Side-chain changes in a minibinder designed against CheW

The starting design is a 66-residue minibinder that lays its first and third helices, together with its amino-terminal loop, across strands and loops of the chemotaxis protein CheW from Paenibacillus.

Target sequence: MQGTGQEQYVEFGIESEQYAIRIQDIHEIIKMQNITQIPNVMPYVKGVINLRGKIVPVISLRNLFQHDEKEYSKTTRIVVVHHQEDAVGIVVDRVNKVTTFSDIQLPPDCVGGISGSFFTGIGFTDSGLVGILKLDEVLVHE

Starting binder sequence: QPVPFRFVLLISYVHEYMKKAGVKTKEEFKKAFKELIKYLAKSLSKKAIKFLIEYYDFFKDLFFLQ

None of these binders has been made or assayed, and all structures and binding effects are predictions.

On the binder's first helix, Phe5 sits among the target's Val45, Pro57, Ile59, Val88 and Leu139, while Val8 and Ile11 meet target Ile38. Binder Ser12 and Lys19 hydrogen-bond to the target backbone at Ile55 and Gly53, respectively. From the third helix, Tyr55 and Phe58 cover target Pro39, and in the binder's opening loop Val3 pairs backbone to backbone with target Asn40. Each variant is made from, and compared with, the best design so far, called the incumbent. Mutated residues always belong to the binder.

The first variant changes Ile11, which touches the target's Ile38 and Val48, to Phe. The result is a predicted loss. The ring reaches only Ile38, although binder Val3 gains packing against target Asn40 and Val41. A large, flat side chain may fit this spot less well than a branched aliphatic one.

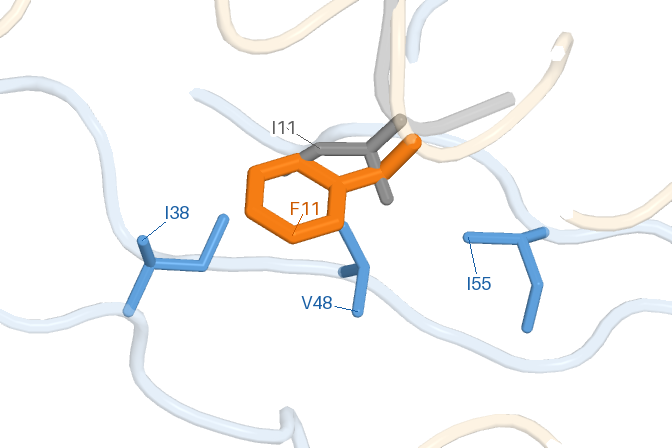
Ile11 to Phe beside target Ile38, Val48 and Ile55, with the old side chain in gray, the new one in orange and target residues in blue. The close-ups each come from a single predicted structure, whose polar contacts are dashed; the text follows the consensus of the predictions, so the two can differ.

Phe5 to Tyr and Ile11 to Ala together alter the residue in the hydrophobic pocket around target Pro57 and the one against target Ile38 and Val48. This variant ranks far worse, and it cannot be placed reliably on CheW. Burying a hydroxyl among nonpolar groups could be costly, as could removing most of the isoleucine, but the two effects are not separated.

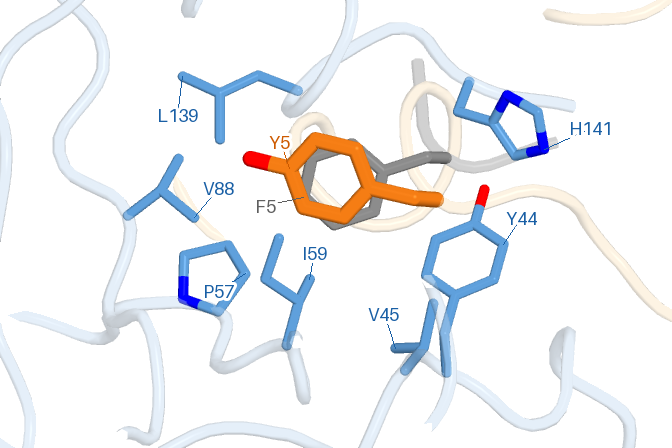
Phe5 to Tyr among target Val45, Pro57, Ile59, Val88 and Leu139.

Glu16 to Arg reverses a charge that only grazes the target's Gly53 and Lys54. Predicted binding is about the same, so the starting design stays. The arginine finds no lasting partner, which suggests that neither charged residue contributes much here. Binder Ile11 slips off target Val48 without apparent cost.

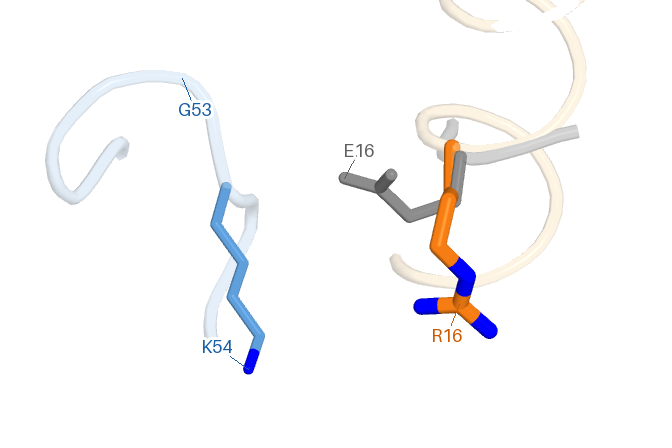
Glu16 to Arg near target Gly53 and Lys54.

Leu9, which rests against target Asp86, is next mutated to Phe. The ranking hardly moves, and leucine is retained. The ring keeps Asp86 and adds the target's Pro57 and Val88, but binder Phe5 loses Val88, so the mutation may merely redistribute packing between neighbours.

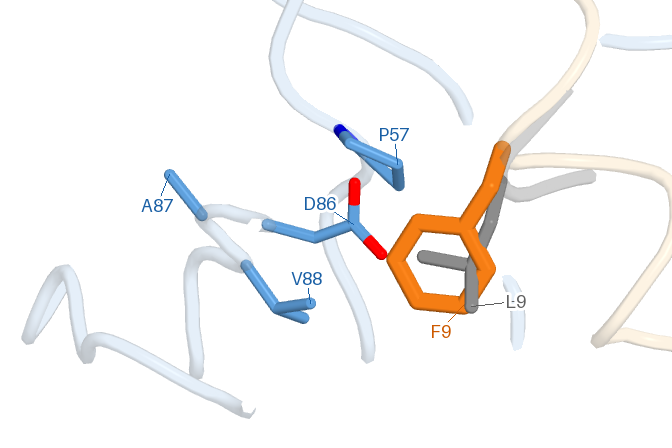
Leu9 to Phe with target Pro57, Asp86 and Val88.

Phe58 to Leu removes an aromatic ring from the target's Ile38 and Pro39. Predicted affinity decreases. Leucine retains only Ile38, and binder Ile11 and Leu62 lose their contacts with target Val48 and Ile55, respectively. The broader ring probably spans this loop better and helps to seat the third helix.

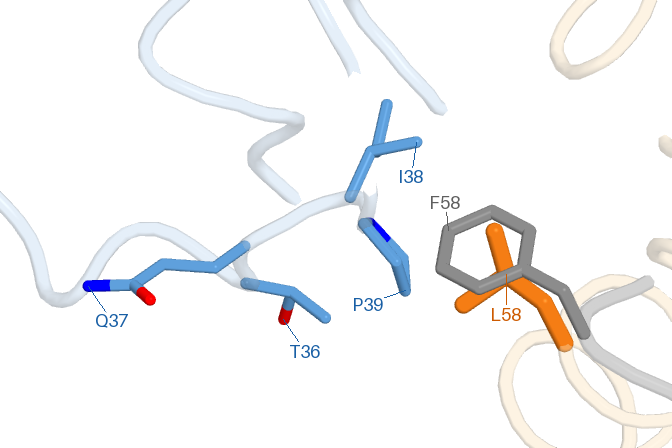
Phe58 to Leu beside target Thr36, Ile38 and Pro39.

Ser12 to Asp alters a residue that hydrogen-bonds to the backbone of target Ile55. The mutation is expected to help, and this variant becomes the incumbent. Aspartate keeps the bond and also packs against Ile55, while binder Ile11 gives up target Val48. The somewhat larger side chain may fill the space better, and its negative charge may suit the neighbouring target Lys54.

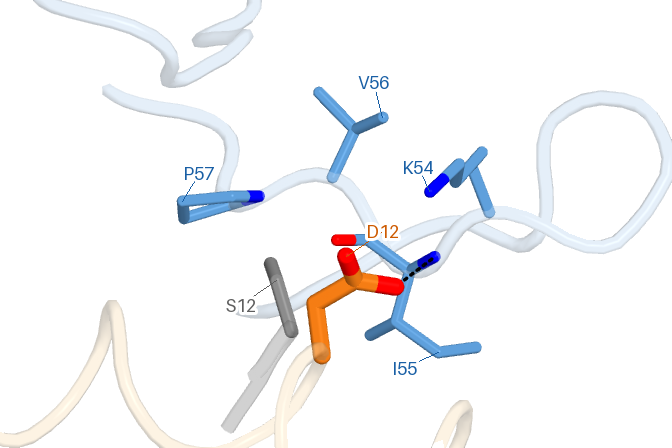
Ser12 to Asp with target Lys54, Ile55 and Pro57.

Ile11 to Asn and Asp12 to Tyr then change adjacent residues, one touching target Ile38 and the other bonded to target Ile55. The predicted loss is large, and no dependable binding geometry emerges. An amide is a poor match for a nonpolar surface, and tyrosine may be too bulky for the close approach to the target strand; either could be responsible.

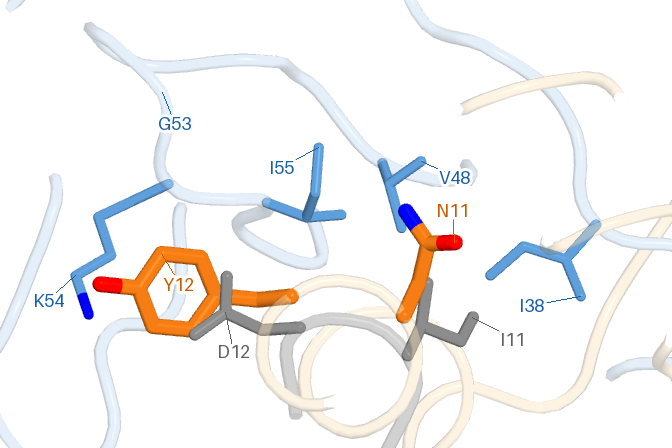
Ile11 to Asn and Asp12 to Tyr, laid onto the earlier design's pose, with target Ile38, Val48, Lys54 and Ile55.

Another variant pairs Gln1 to Ser, at a backbone hydrogen bond with target Asn40, with Phe5 to Leu in the hydrophobic pocket. It is a better predicted binder, and both mutations are carried forward. Ser1 preserves the bond. Leu5 leaves the target's Val45 and Val88, keeps Pro57, Ile59 and Leu139, and gains packing and a backbone hydrogen bond with Tyr44. Binder Val3 also pairs with the backbone of target Met42. The smaller leucine may let the opening loop settle closer, though its effect cannot be separated from that of Ser1.

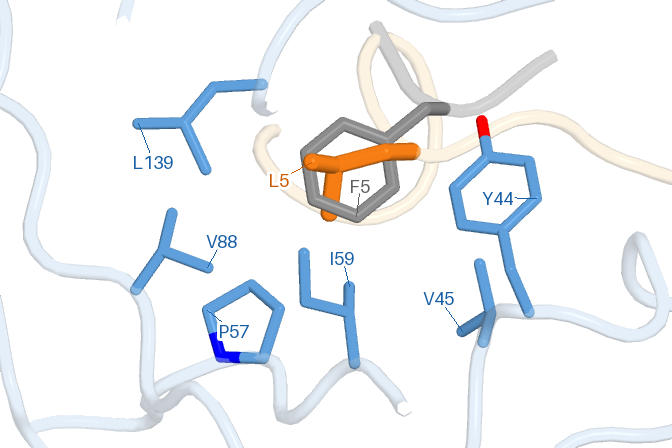
Phe5 to Leu among target Tyr44, Pro57, Ile59 and Leu139.

Pro2 to Val and Leu62 to Glu replace residues lying against the target's Met42 and Ile55, respectively. Predicted affinity decreases sharply. Both contacts disappear, leaving Val2 just brushing target Asn40 and Glu62 just brushing target Thr36. Losing proline may loosen the loop, and a carboxylate is probably an unsuitable substitute for leucine on a hydrophobic surface.

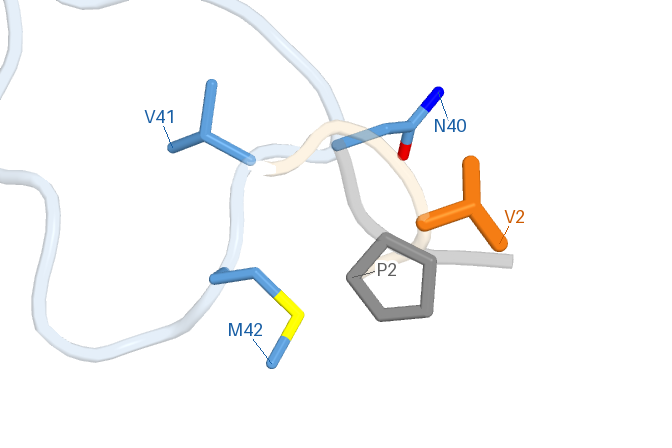
Pro2 to Val near target Asn40, Val41 and Met42.

Pro2 to Asn, Leu5 to Met and Tyr55 to Asn jointly alter the contacts with target Met42, the pocket, and target Ile38 and Pro39. The combination ranks worse. Asn2 lies against the target's Val41 and Met42, and Met5 still occupies the pocket, reaching target Val140. Asn55, however, loses the tyrosine's hydrogen bond to the Pro39 backbone and nearly all its packing. That is a plausible cause, although binder Ser1 also loses its bond to target Asn40.

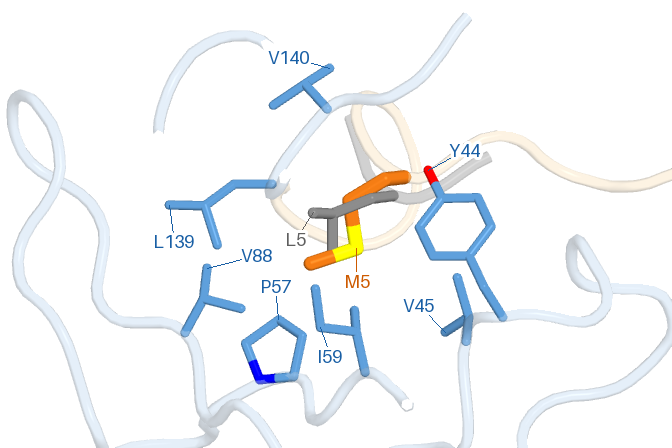
Leu5 to Met among target Val45, Pro57, Ile59, Val88 and Val140.

Asp12 to Asn is combined with His15 to Tyr. In the incumbent both residues touch target Ile55, and Asp12 now also forms a salt bridge with target Lys54. Predicted affinity is essentially unchanged, and the pair is not adopted. Asn12 keeps the backbone bond and packing without the salt bridge, and Tyr15 stays on Ile55. Size and hydrogen bonding may therefore matter more than charge at position 12, unless the tyrosine offsets a loss.

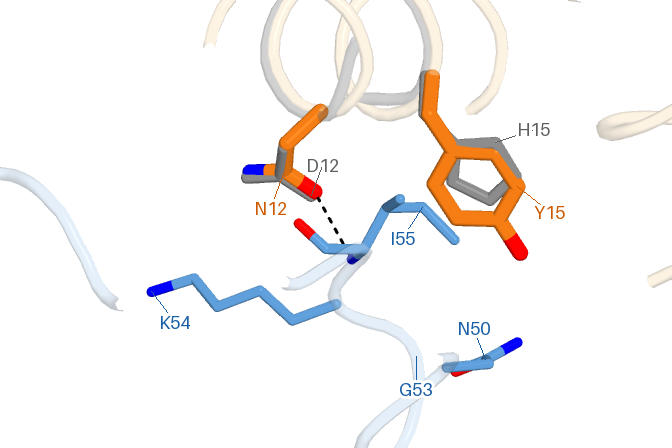
Asp12 to Asn and His15 to Tyr with target Asn50, Lys54 and Ile55.

Glu16 to Gln changes a residue in marginal contact with target Gly53, and the accompanying Phe64 to Leu changes one with no stable target contact. Together they give a predicted gain and form the new incumbent. Gln16 hydrogen-bonds to the Gly53 backbone, while Leu64 remains unengaged. Unlike a carboxylate, an amide can donate a hydrogen bond to a backbone carbonyl, which offers a likely explanation without excluding an indirect effect of Leu64.

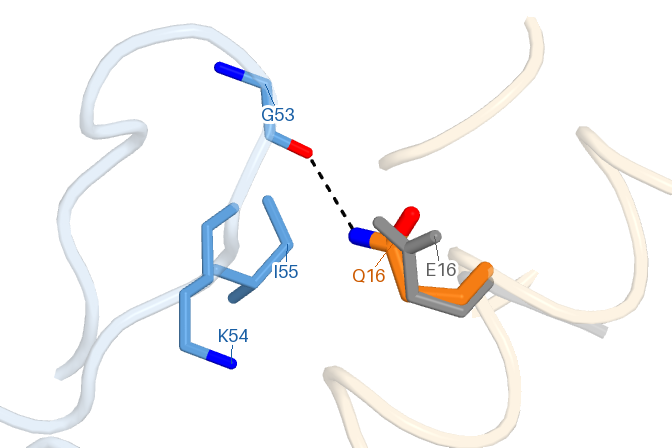
Glu16 to Gln beside target Gly53, Lys54 and Ile55.

Asp12 to Trp and Tyr55 to Ile replace two residues that bond to the target backbone, at Ile55 and Pro39 respectively. This is a far poorer predicted binder, and its position on CheW is uncertain. Tryptophan may crowd the strand, as suspected for tyrosine at position 12, and isoleucine has no hydroxyl to offer Pro39.

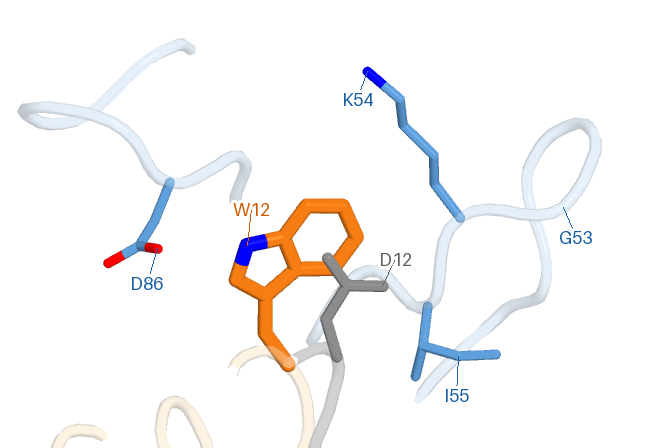
Asp12 to Trp with target Gly53, Lys54, Ile55 and Asp86.

His15 to Tyr, at the contact with target Ile55, is next paired with Asp61 to Asn, at a position with no persistent target partner. The variant ranks about level with the incumbent, which stays. Tyr15 keeps Ile55 and adds a hydrogen bond to target Asn50, while Asn61 remains free of the target. The extra bond brings no evident benefit in this pairing.

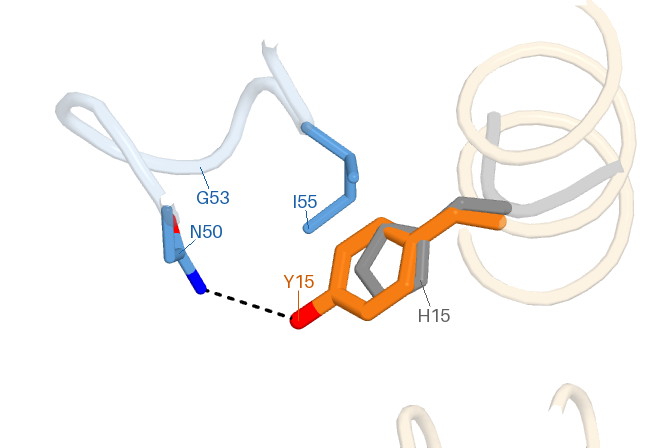
His15 to Tyr with target Asn50, Gly53 and Ile55.

Glu35 to Lys reverses a charge on the second helix, where the glutamate has no regular contact with CheW. The prediction is neutral, and the mutation is not kept. Lysine makes no lasting contact either, presumably because the position is too far from the interface.

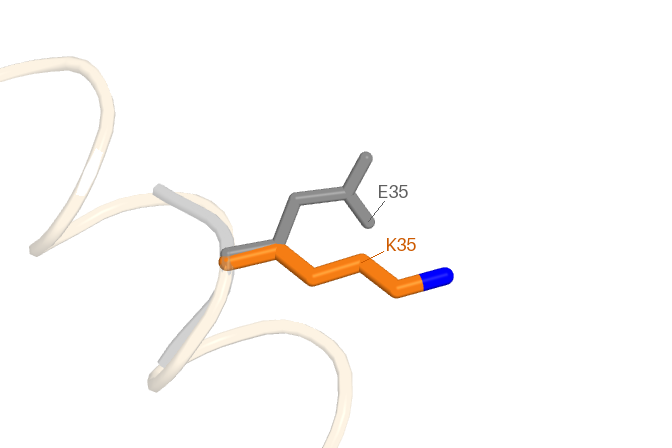
Glu35 to Lys, with no target residue close enough to be drawn.

His15 to Tyr is also tried with Tyr55 to Phe. The histidine lies on target Ile55, while the original tyrosine covers target Ile38 and Pro39 and bonds to the latter's backbone. The pair is expected to hurt. Tyr15 again reaches target Asn50, and Phe55 preserves the packing but not the hydrogen bond. Since Tyr15 appears in two neutral variants, the missing hydroxyl at position 55 is the likelier cause.

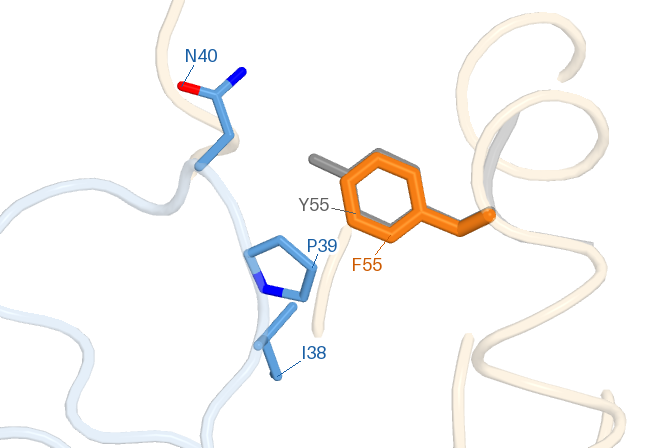
Tyr55 to Phe beside target Ile38, Pro39 and Asn40.

A further variant joins His15 to Tyr, on target Ile55, with Tyr56 to Ser and Phe59 to Leu, at third-helix positions that make no sustained target contact. Predicted affinity increases, and all three enter the incumbent. Tyr15 again bonds to target Asn50 and rests on Ile55, while Ser56 and Leu59 stay off the target and binder Ile11 loses target Ile38. The contacts do not explain the gain, since the same Tyr15 bond appears earlier without one. A change in the binder's internal packing is possible.

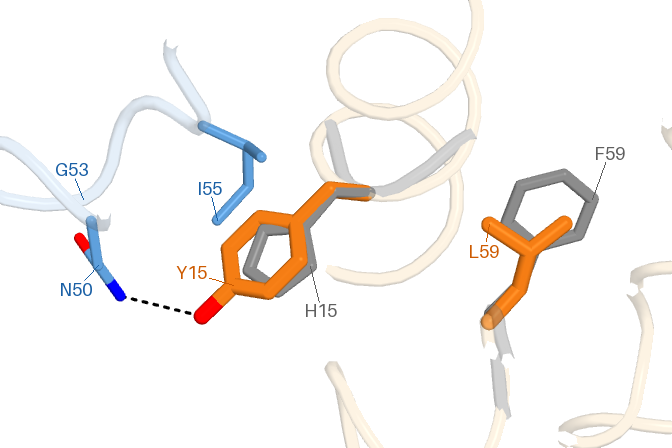
His15 to Tyr and Phe59 to Leu, with target Asn50, Gly53 and Ile55.

Pro4 to Gln and Phe58 to Leu alter a residue that skims target Met42 and one that spans target Thr36, Ile38 and Pro39. The outcome is a predicted loss. Gln4 makes only glancing contact with target Met42 and Glu142, and Leu58 holds just Ile38. This agrees with the earlier single mutation at position 58 and supports a need for the ring.

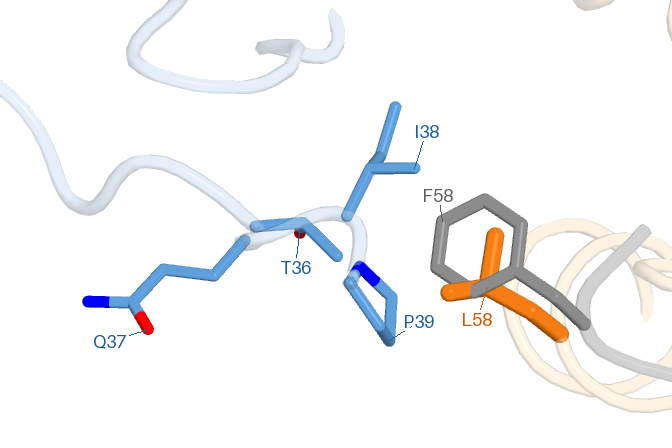
Phe58 to Leu against target Thr36, Gln37, Ile38 and Pro39.

Pro4 to Trp, Tyr15 to Met and Gln16 to Trp change the light contact with target Met42 and the residues bonded to target Asn50 and Gly53. The variant ranks far worse and has no well-defined placement on CheW. Removing two hydrogen-bonding groups while introducing two bulky rings could disrupt both ends of the first helix, but no single mutation can be blamed.

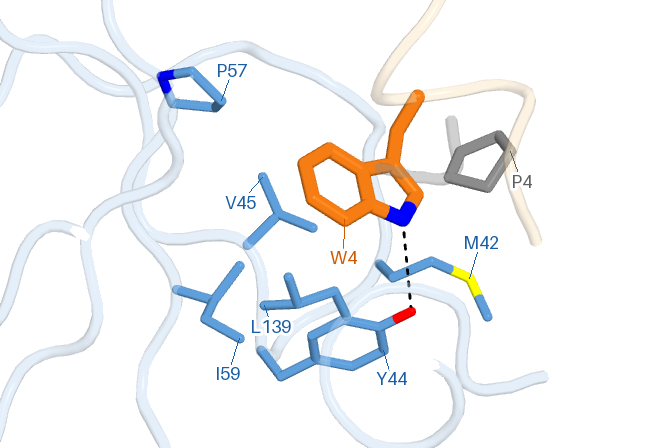
Pro4 to Trp near target Met42, Tyr44, Val45 and Pro57.

The best design overall carries Gln1 to Ser, Phe5 to Leu, Ser12 to Asp, His15 to Tyr, Glu16 to Gln, Tyr56 to Ser, Phe59 to Leu and Phe64 to Leu. It is a far better predicted binder than the starting design, and its interface is modelled with confidence.

Final binder sequence: SPVPLRFVLLIDYVYQYMKKAGVKTKEEFKKAFKELIKYLAKSLSKKAIKFLIEYSDFLKDLFLLQ

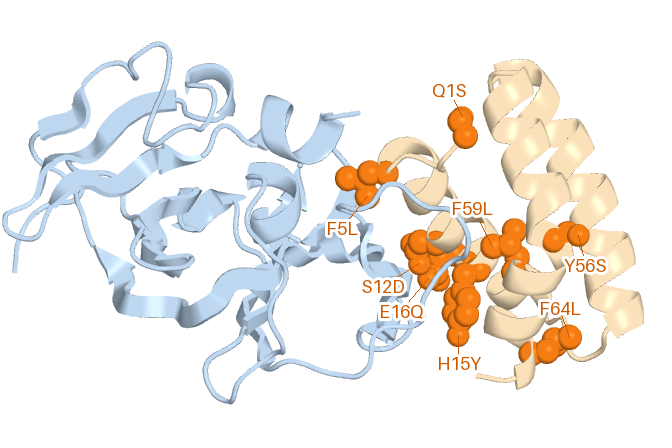
The whole final complex, with the target in pale blue, the binder in pale orange and side chains that differ from the start as orange spheres.

Against CheW, the predictions favor moderately sized nonpolar side chains on the hydrophobic face of the first helix. Binder Leu5 occupies the pocket formed by the target's Tyr44, Pro57, Ile59 and Leu139, with binder Val8, Leu9 and Ile11 extending the packing. On the third helix they favor aromatic rings over target Ile38 and Pro39, namely Phe58 and a Tyr55 that keeps its hydroxyl, along with a nonpolar Leu62 against target Val48 and Ile55.

Around this core, the predictions favor hydrogen bonds to the target's exposed backbone. The binder's opening loop, with Pro2 retained, pairs with target Asn40 and Met42. A compact Asp, or perhaps Asn, at position 12 bonds to target Ile55, and Gln16 and Lys19 bond to target Gly53. Position 15 accepts His or Tyr against target Ile55. The clearest changes to avoid are Phe at position 11 and Leu at position 58. Combined mutations also argue, less directly, against bulky aromatics at position 12, small or polar residues at 11, Tyr at 5, a negative charge at 62, loss of the tyrosine at 55, and Trp at 4 or 16.